# Recognition of the ribosomal protein mL38 by a helical minibinder

The starting design was a 68-residue minibinder directed against large ribosomal subunit protein mL38 from Octopodidae, possibly a single domain of that protein. All structures were computed, and each effect came from comparing predicted interfaces rather than from measurement.

Target sequence: MSENIQIRYGNTEVHPGMNLTPSMTKHQPHIKFEAEANSYYTLIMNDADFPSHSDQKMSEFQHWLIVNIPGSDLSRGDVLTEYVGPLPNKGSGYHRYVFMLYKQSKGKMEFRGERRINNRTSDGRKAYNLMDFARKHSLVEPVYGNFFQSEWDESVPKVYEQMKM

Starting binder sequence: DEEIRELIEEAAGYYRRAPGFSPLDRFVFAIVIGEAARLLSGSDEDARRRAREVLRQAVEEARRRYGR

This is the structural model for those sequences.
Amino acid sequence: MSENIQIRYGNTEVHPGMNLTPSMTKHQPHIKFEAEANSYYTLIMNDADFPSHSDQKMSEFQHWLIVNIPGSDLSRGDVLTEYVGPLPNKGSGYHRYVFMLYKQSKGKMEFRGERRINNRTSDGRKAYNLMDFARKHSLVEPVYGNFFQSEWDESVPKVYEQMKM
Amino acid sequence: DEEIRELIEEAAGYYRRAPGFSPLDRFVFAIVIGEAARLLSGSDEDARRRAREVLRQAVEEARRRYGR
Repeated sequence: MSENIQIRYGNTEVHPGMNLTPSMTKHQPHIKFEAEANSYYTLIMNDADFPSHSDQKMSEFQHWLIVNIPGSDLSRGDVLTEYVGPLPNKGSGYHRYVFMLYKQSKGKMEFRGERRINNRTSDGRKAYNLMDFARKHSLVEPVYGNFFQSEWDESVPKVYEQMKM
Repeated sequence: DEEIRELIEEAAGYYRRAPGFSPLDRFVFAIVIGEAARLLSGSDEDARRRAREVLRQAVEEARRRYGR
């Protein structure tokens, strides 16, 4: 029986397909998963439906990327893309925010050619190609995954302001 | 559970046949199936209800995307 990645925003645990608001998911969640002690992991969070579900021409939008996570200790990982919460446009419907966890088959890696993206810019986050990233770094298949759905709420304009969008 | 099996088969059919599904769409479908399997392995009737709802949402999504 496979276990899943546990994602918790405050007191709310994410179940696949659950509806959460941008307000509830503004700050990065607590992450828990079963890890092999001597292994390294990559965690990715992307919006699959950017700018909307019916118009995905700028998909994916990257919200979070941590590489070289030793075991299950995210705090010791290398954050390449700092967390930014959901920012679905008003009227664009629900977006899927997908978490993917890869076990790095080559252990600790250099992740050459990847930029560092802070939480004050959307530059480098739009039209993100997950499959190219995974292929480039020999990340074959996620070992765990989860997702929630979110639509616009009144907190979104501040996220756009933060991202200079 | 016959309804659950039918939902899984219908959704899987769409995801296998549709050339427009992204790798991320397929991964989301895999997440849905895994969660449904986890819920069904329990004896809780609320868990079975949630598994059906998760699967229905996946089927409705696939139909809207690739229906007439």

The binder laid its second helix across the target's strands. Its Leu24, Phe27, Val28, Ile31 and Val32 covered a largely nonpolar patch that included target Val98, Met100, Gly145 and Phe147, while its Asp25 formed a salt bridge with target Arg96. Just before this helix, binder Pro23 rested on target Met131. From the third helix, Glu61 hydrogen-bonded to target His53, and Arg65 lay near the like charge of target Arg96.

## Round 1: p.Gln57Arg

The mutation p.Gln57Arg placed a positive charge in the binder's third helix, where glutamine had only grazed target Gln149. It was predicted to be tolerated, with no real gain, and the starting design remained the current lead. The arginine found no lasting partner, suggesting a peripheral position, although contacts with target Met1 and Glu3 appeared elsewhere.

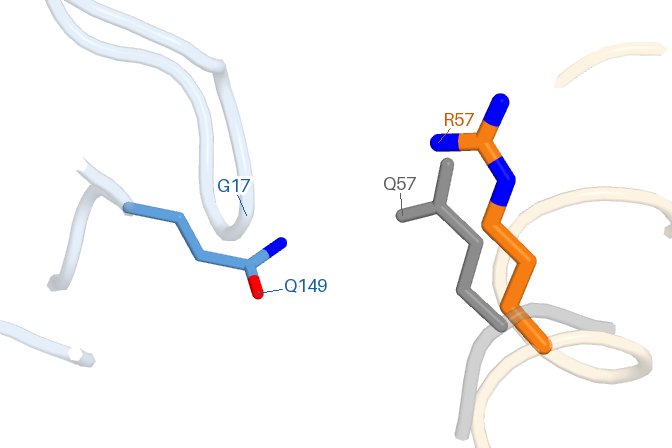
The mutation p.Gln57Arg near target Gly17 and Gln149, with the old side chain gray, the new one orange and target residues blue. These views use one predicted model apiece and draw its polar contacts as dashes; the text follows the consensus of the predictions, so the two can differ.

## Round 2: p.Phe27Met and p.Val28Leu

Both mutations lay in the second helix, where Phe27 had covered target Val98, Met100, Pro142 and Gly145, and Val28 had met Val98 and Phe147. The modelled interface deteriorated, and the pair was dropped. Methionine kept target Met100 and Pro142 and reached Met131, but left Val98 and Gly145; leucine added target Arg96. The new shapes may have fitted the strands less closely, though neither could be blamed alone.

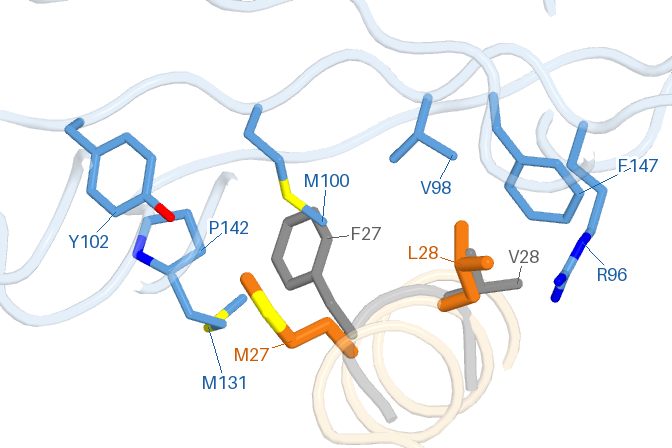
The mutations p.Phe27Met and p.Val28Leu among target Arg96, Val98, Met100, Met131, Pro142 and Phe147.

## Round 3: p.Phe27Val and p.Glu35Thr

Here the same ring was shortened to valine, and Glu35, which had leaned on target Pro16 farther along the helix, became threonine. Predicted affinity was essentially unchanged, so the current lead stood. Valine touched target Met1 and Met100, and threonine touched Glu3 and Pro16. Binder Ala30 and Ile31 also reached target Met1, and Arg38 paired with target Glu3, perhaps offsetting the missing ring.

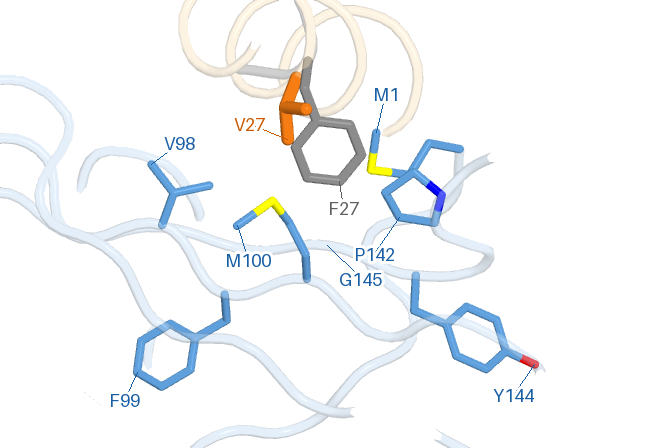
The mutation p.Phe27Val beside target Met1, Val98, Met100 and Pro142.

## Round 4: p.Pro23Leu and p.Ile31Asn

Leucine replaced the loop proline that rested on target Met131, and asparagine replaced Ile31, which had nestled against target Pro16, Gly145, Asn146 and Phe147. The pair was predicted to weaken binding and was set aside. The binder could no longer be placed reliably. Burying a polar amide in a nonpolar site was a plausible cause, but the loop mutation may have contributed.

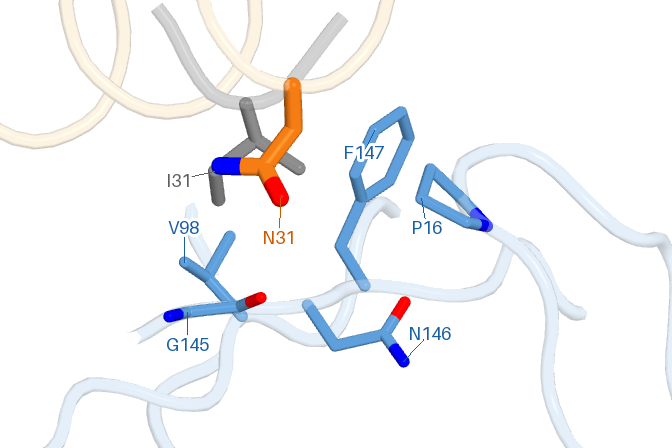
The mutation p.Ile31Asn with target Pro16, Gly145, Asn146 and Phe147.

## Round 5: p.Glu35Val and p.Arg38Met

These mutations exchanged two charged residues of the second helix for hydrophobic ones. Glu35 had touched target Pro16, whereas Arg38 had no persistent partner. They were predicted to be severely damaging and were discarded. No dependable binding arrangement emerged, and the original contacts did not explain so large a loss.

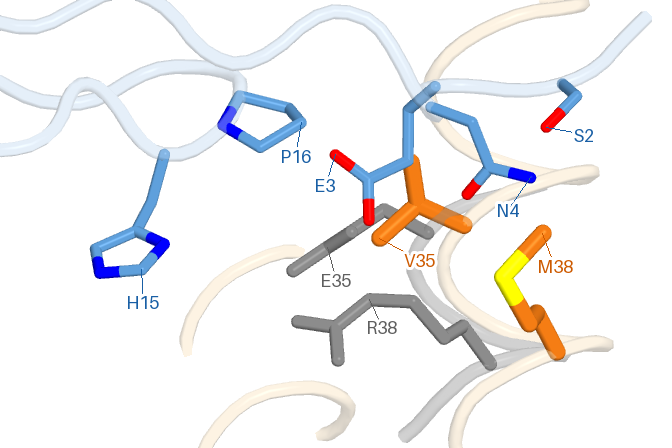
The mutations p.Glu35Val and p.Arg38Met near target Glu3, Asn4, His15 and Pro16.

## Round 6: p.Pro19Phe and p.Val54Ile

Pro19, in the binder's loop, had made no regular target contact, and Val54, in its third helix, had just brushed target Pro16. With phenylalanine and isoleucine in their places, the modelled interface improved, and this variant became the current lead. Neither new residue engaged the target consistently, and binder Val28 lost target Val98. The contacts left the gain unexplained; an effect on the binder's own conformation was possible.

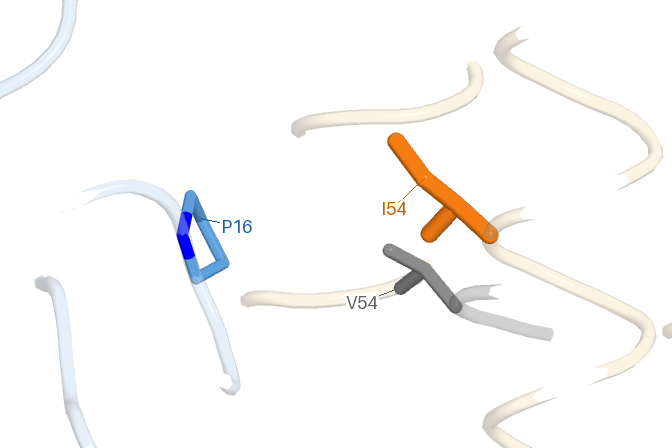
The mutation p.Val54Ile beside target Pro16.

## Round 7: p.Glu35Ala and p.Glu61Asp

Two glutamates were shortened: Glu35, against target Pro16, and Glu61, which in the current lead only skimmed target Gln149. Predicted affinity was higher, and both mutations were carried forward. Alanine preserved the Pro16 contact and aspartate hydrogen-bonded to Gln149, while binder Val28 slipped from target Arg96. The shorter acid may have been better positioned, and alanine suits a helix, but their contributions could not be separated.

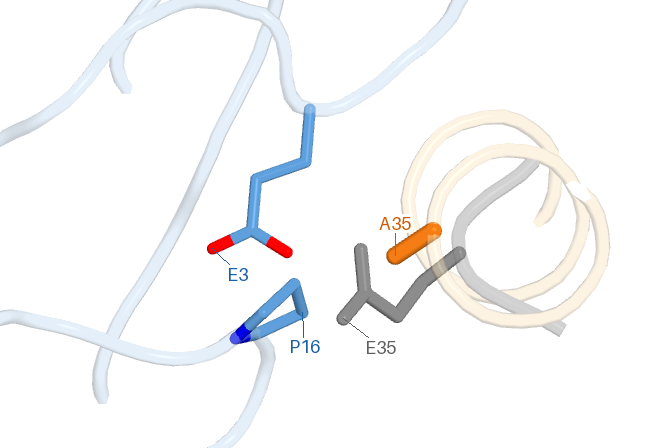
The mutation p.Glu35Ala beside target Glu3 and Pro16.

## Round 8: p.Pro23Arg

The loop proline on target Met131 was next changed alone, to arginine. This was predicted to strengthen binding, giving a new current lead. Arginine hydrogen-bonded to the backbone of target Ser59 and Tyr128 and lay along Asn129. Nearby, binder Phe21 gained target His53 and Gln56, and Ser22 bonded to the backbone of target Ala48. A long hydrogen-bond donor probably anchored the loop, outweighing lost contacts such as that of binder Leu24 with target Met100.

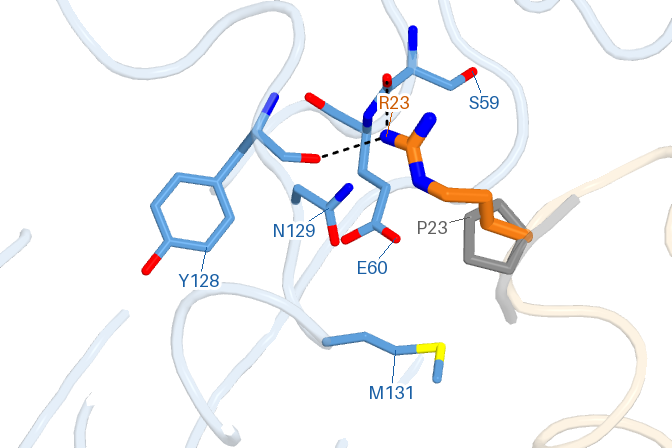
The mutation p.Pro23Arg among target Ser59, Glu60, Tyr128, Asn129 and Met131.

## Round 9: p.Ile31Met

The branched Ile31, then touching target Met1, Pro16, Gly145, Asn146 and Phe147, gave way to flexible methionine. Binding was predicted to weaken, and isoleucine was retained. Methionine left target Pro16 and extended toward Val98 and Met100, while binder Ile54 also lost Pro16 and Ser22 lost its hydrogen bond to target Arg96. The site appeared to select for shape as well as hydrophobicity.

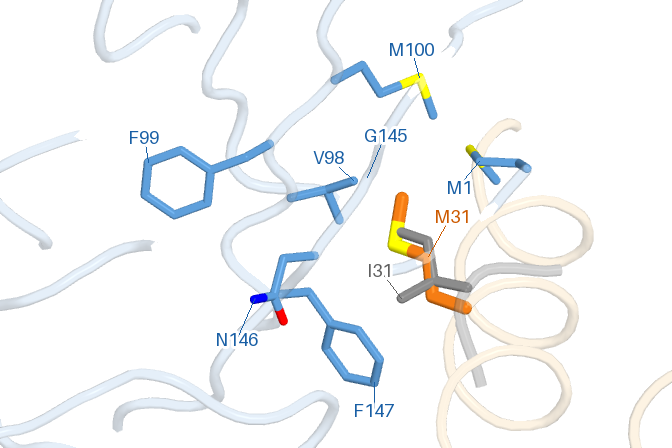
The mutation p.Ile31Met with target Met1, Val98, Met100, Gly145 and Phe147.

## Round 10: p.Ile31Gln

Glutamine was then tried in place of the same isoleucine, against target Pro16 and the Gly145 to Phe147 strand. The modelled interface deteriorated sharply, and the mutation was rejected. The binder's position became uncertain. Glutamine resembles methionine in length, so its poorer showing probably reflected the cost of stripping water from an amide, in keeping with the earlier asparagine variant.

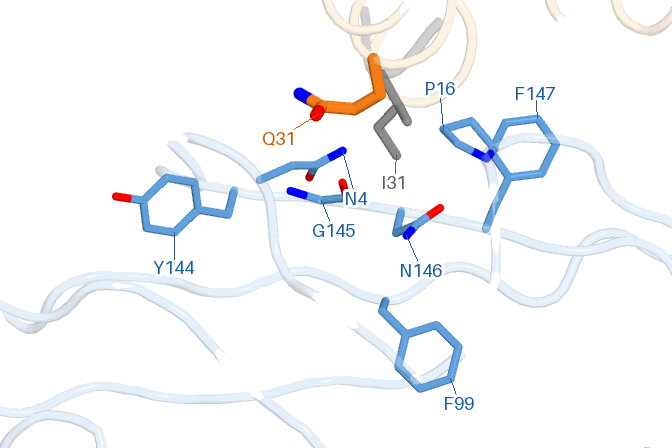
The mutation p.Ile31Gln near target Pro16, Gly145, Asn146 and Phe147.

## Round 11: p.Ala30Leu and p.Gly34Pro

Ala30 and Gly34, small residues in the second helix, had each made only glancing contact with target Met1. Replacing them with leucine and proline gave a much lower predicted affinity, and neither was kept. Neither held a target contact, and binder Phe27 and Ala35 lost target Met1 and Glu3, respectively. Proline, lacking a backbone hydrogen-bond donor, may have distorted the helix, though leucine's bulk could also have mattered.

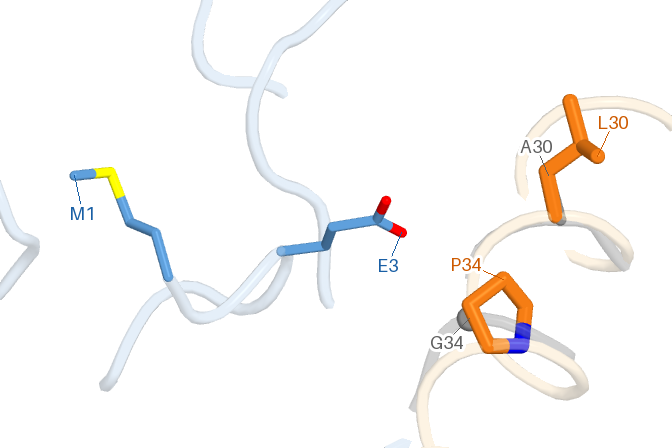
The mutations p.Ala30Leu and p.Gly34Pro near target Met1 and Glu3.

## Round 12: p.Leu24Ala and p.Phe27Ile

This round trimmed Leu24, which sat against target Ala48, Glu60 and Val98, together with Phe27, which then spanned target Met1, Met100, Met131 and Pro142. The combination was predicted to be highly damaging and went no further. Alanine scarcely reached target Ala48 and Arg96, isoleucine kept only Met100, and binder Phe21 and Ser22 lost contacts. Since a valine at position 27 had been tolerated in another pairing, the missing leucine was the likelier cause.

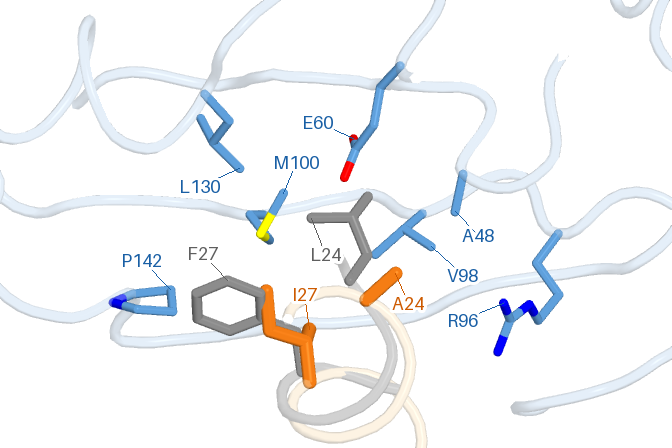
The mutations p.Leu24Ala and p.Phe27Ile with target Ala48, Glu60, Val98, Met100 and Pro142.

## Round 13: p.Tyr66Ile

Near the end of the third helix, isoleucine replaced Tyr66, which had both lain against target His53 and hydrogen-bonded to it. Predicted affinity was far lower, so tyrosine stayed. Isoleucine made no sustained target contact, and binder Ser22 lost target Arg96. Despite gains elsewhere, including a salt bridge from binder Arg65 to target Asp49, the histidine seemed to need tyrosine's ring, its hydroxyl or both.

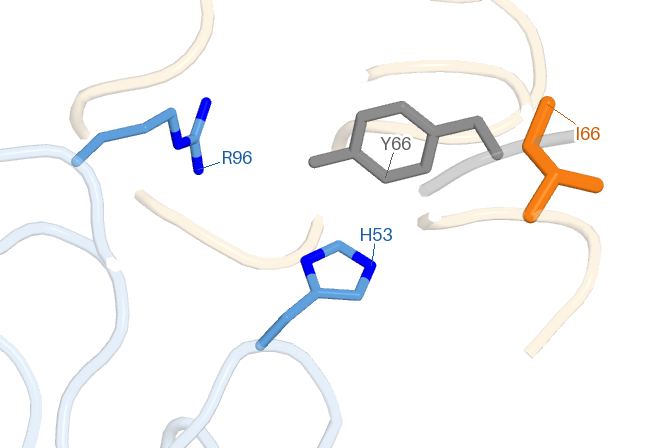
The mutation p.Tyr66Ile beside target His53 and Arg96.

## Round 14: p.Arg65Lys

The neighbouring Arg65 had touched target His53 and Arg96, despite the latter's like charge, and hydrogen-bonded to target Gln149. Changing it to lysine was predicted to weaken binding greatly, and the current lead was unchanged. Lysine still engaged His53 and Gln149 but no longer lay against Arg96, although their charges stayed close. Binder Phe21 lost target His53 and Gln56, and Ser22 lost Arg96. Arginine's flat guanidinium group may have organized this region as an amine could not.

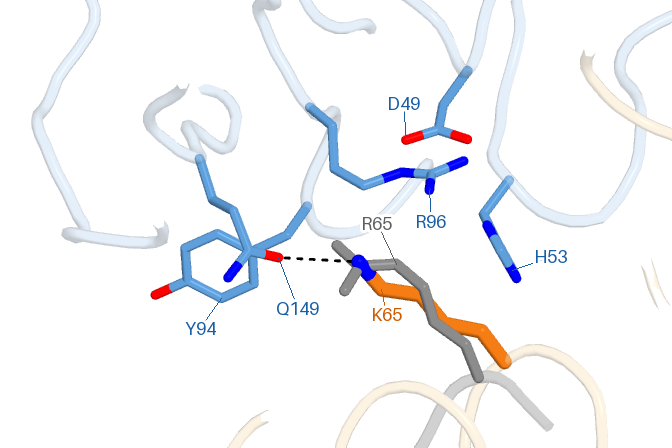
The mutation p.Arg65Lys among target Asp49, His53, Arg96 and Gln149.

## Round 15: p.Asp25Ser and p.Ala35Ile

In the second helix, serine replaced Asp25, the salt-bridge partner of target Arg96, and isoleucine replaced Ala35, which adjoined target Glu3. A steep deterioration of the modelled interface followed, and the pair was abandoned. The binder had no well-defined placement. Loss of the acid, added hydrophobic bulk at position 35, or both could have been responsible.

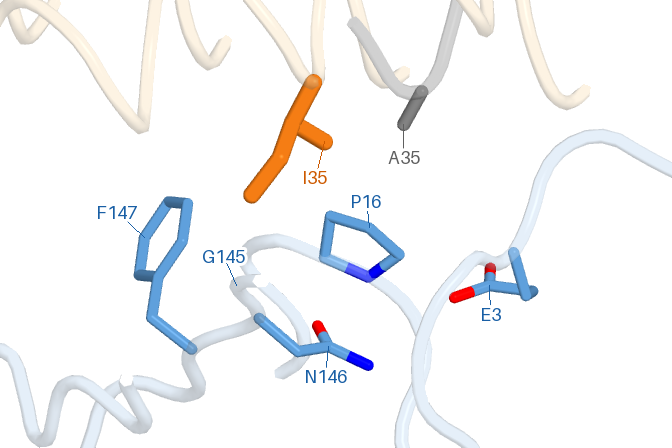
The mutation p.Ala35Ile near target Glu3, Pro16 and Phe147.

## Round 16: p.Arg23His and p.Arg50Asn

Two arginines were exchanged: Arg23, bonded to the backbone of target Ser59 and Tyr128, and Arg50, which leaned from the third helix onto target His15. The result was a much lower predicted affinity, and both arginines were retained. Histidine settled on target Met131, as proline had, and asparagine found no stable partner. Binder Phe21 and Ser22 lost contacts too. Histidine was probably too short to anchor the loop, though position 50 may have shared the blame.

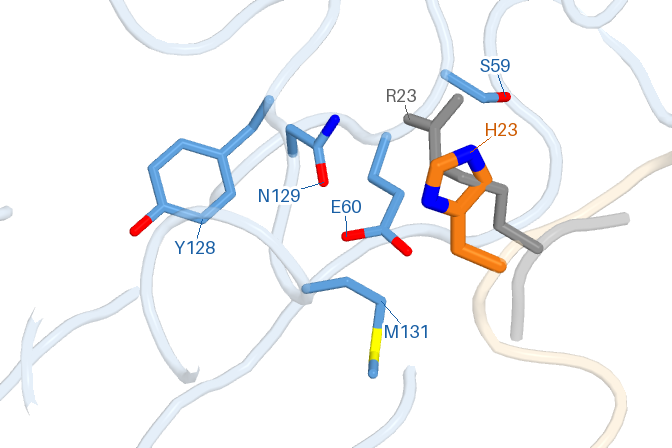
The mutation p.Arg23His with target Ser59, Tyr128, Asn129 and Met131.

## Round 17: p.Phe21Ala and p.Arg38Asp

Alanine replaced the loop ring that lay on target His53, Ser54 and Gln56, while aspartate reversed the charge of Arg38, by then salt-bridged to target Glu3. The pair was predicted to be damaging and was not adopted. Alanine merely grazed target Gln56, aspartate hardly reached target Ser2, Glu3 and Asn4, and binder Ser22 lost target Arg96. Lost aromatic packing and repulsion between acids were both plausible causes.

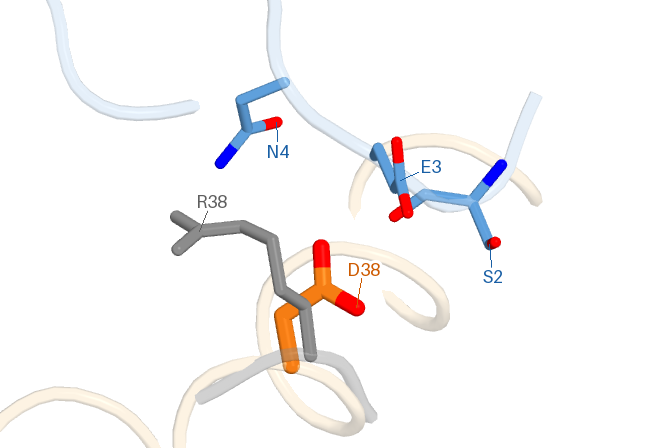
The mutation p.Arg38Asp near target Ser2, Glu3 and Asn4.

## What the predictions favor

The best design was that of round 8, carrying p.Pro19Phe, p.Pro23Arg, p.Glu35Ala, p.Val54Ile and p.Glu61Asp. Its interface was modelled with confidence, and its predicted affinity was far higher than at the start.

Final binder sequence: DEEIRELIEEAAGYYRRAFGFSRLDRFVFAIVIGAAARLLSGSDEDARRRAREILRQAVEDARRRYGR

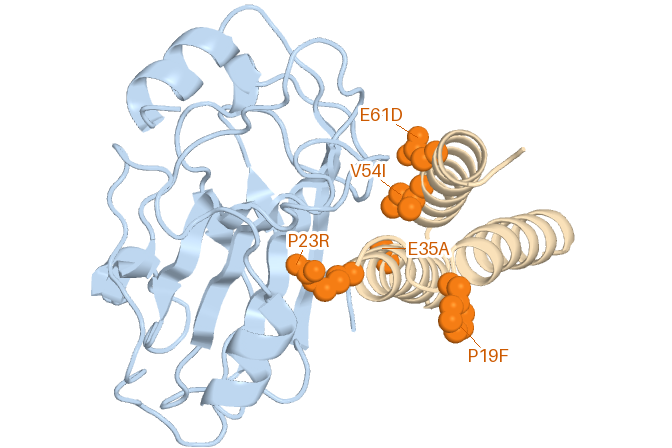
The final complex, with the target pale blue, the binder pale orange and the side chains that differ from the start as orange spheres.

The predictions favored an unbroken, hydrophobic second helix on the target's strands, with isoleucine at position 31 and, less certainly, leucine at 24. Phe27, Val28 and Val32 completed that face, though position 27 allowed some latitude. Around it, single mutations supported arginine at 23 for the backbone of target Ser59 and Tyr128, arginine at 65 beside target His53, Arg96 and Gln149, and tyrosine at 66 for His53.

Paired mutations gave weaker support to an aromatic ring at binder position 21, a small residue at 35, aspartates at 25 and 61 for target Arg96 and Gln149, and arginine at 38 for target Glu3. The predictions argued against polar or flexible replacements at 31, proline within the second helix, simultaneous shrinking of 24 and 27, and treating lysine as equivalent to arginine at 65.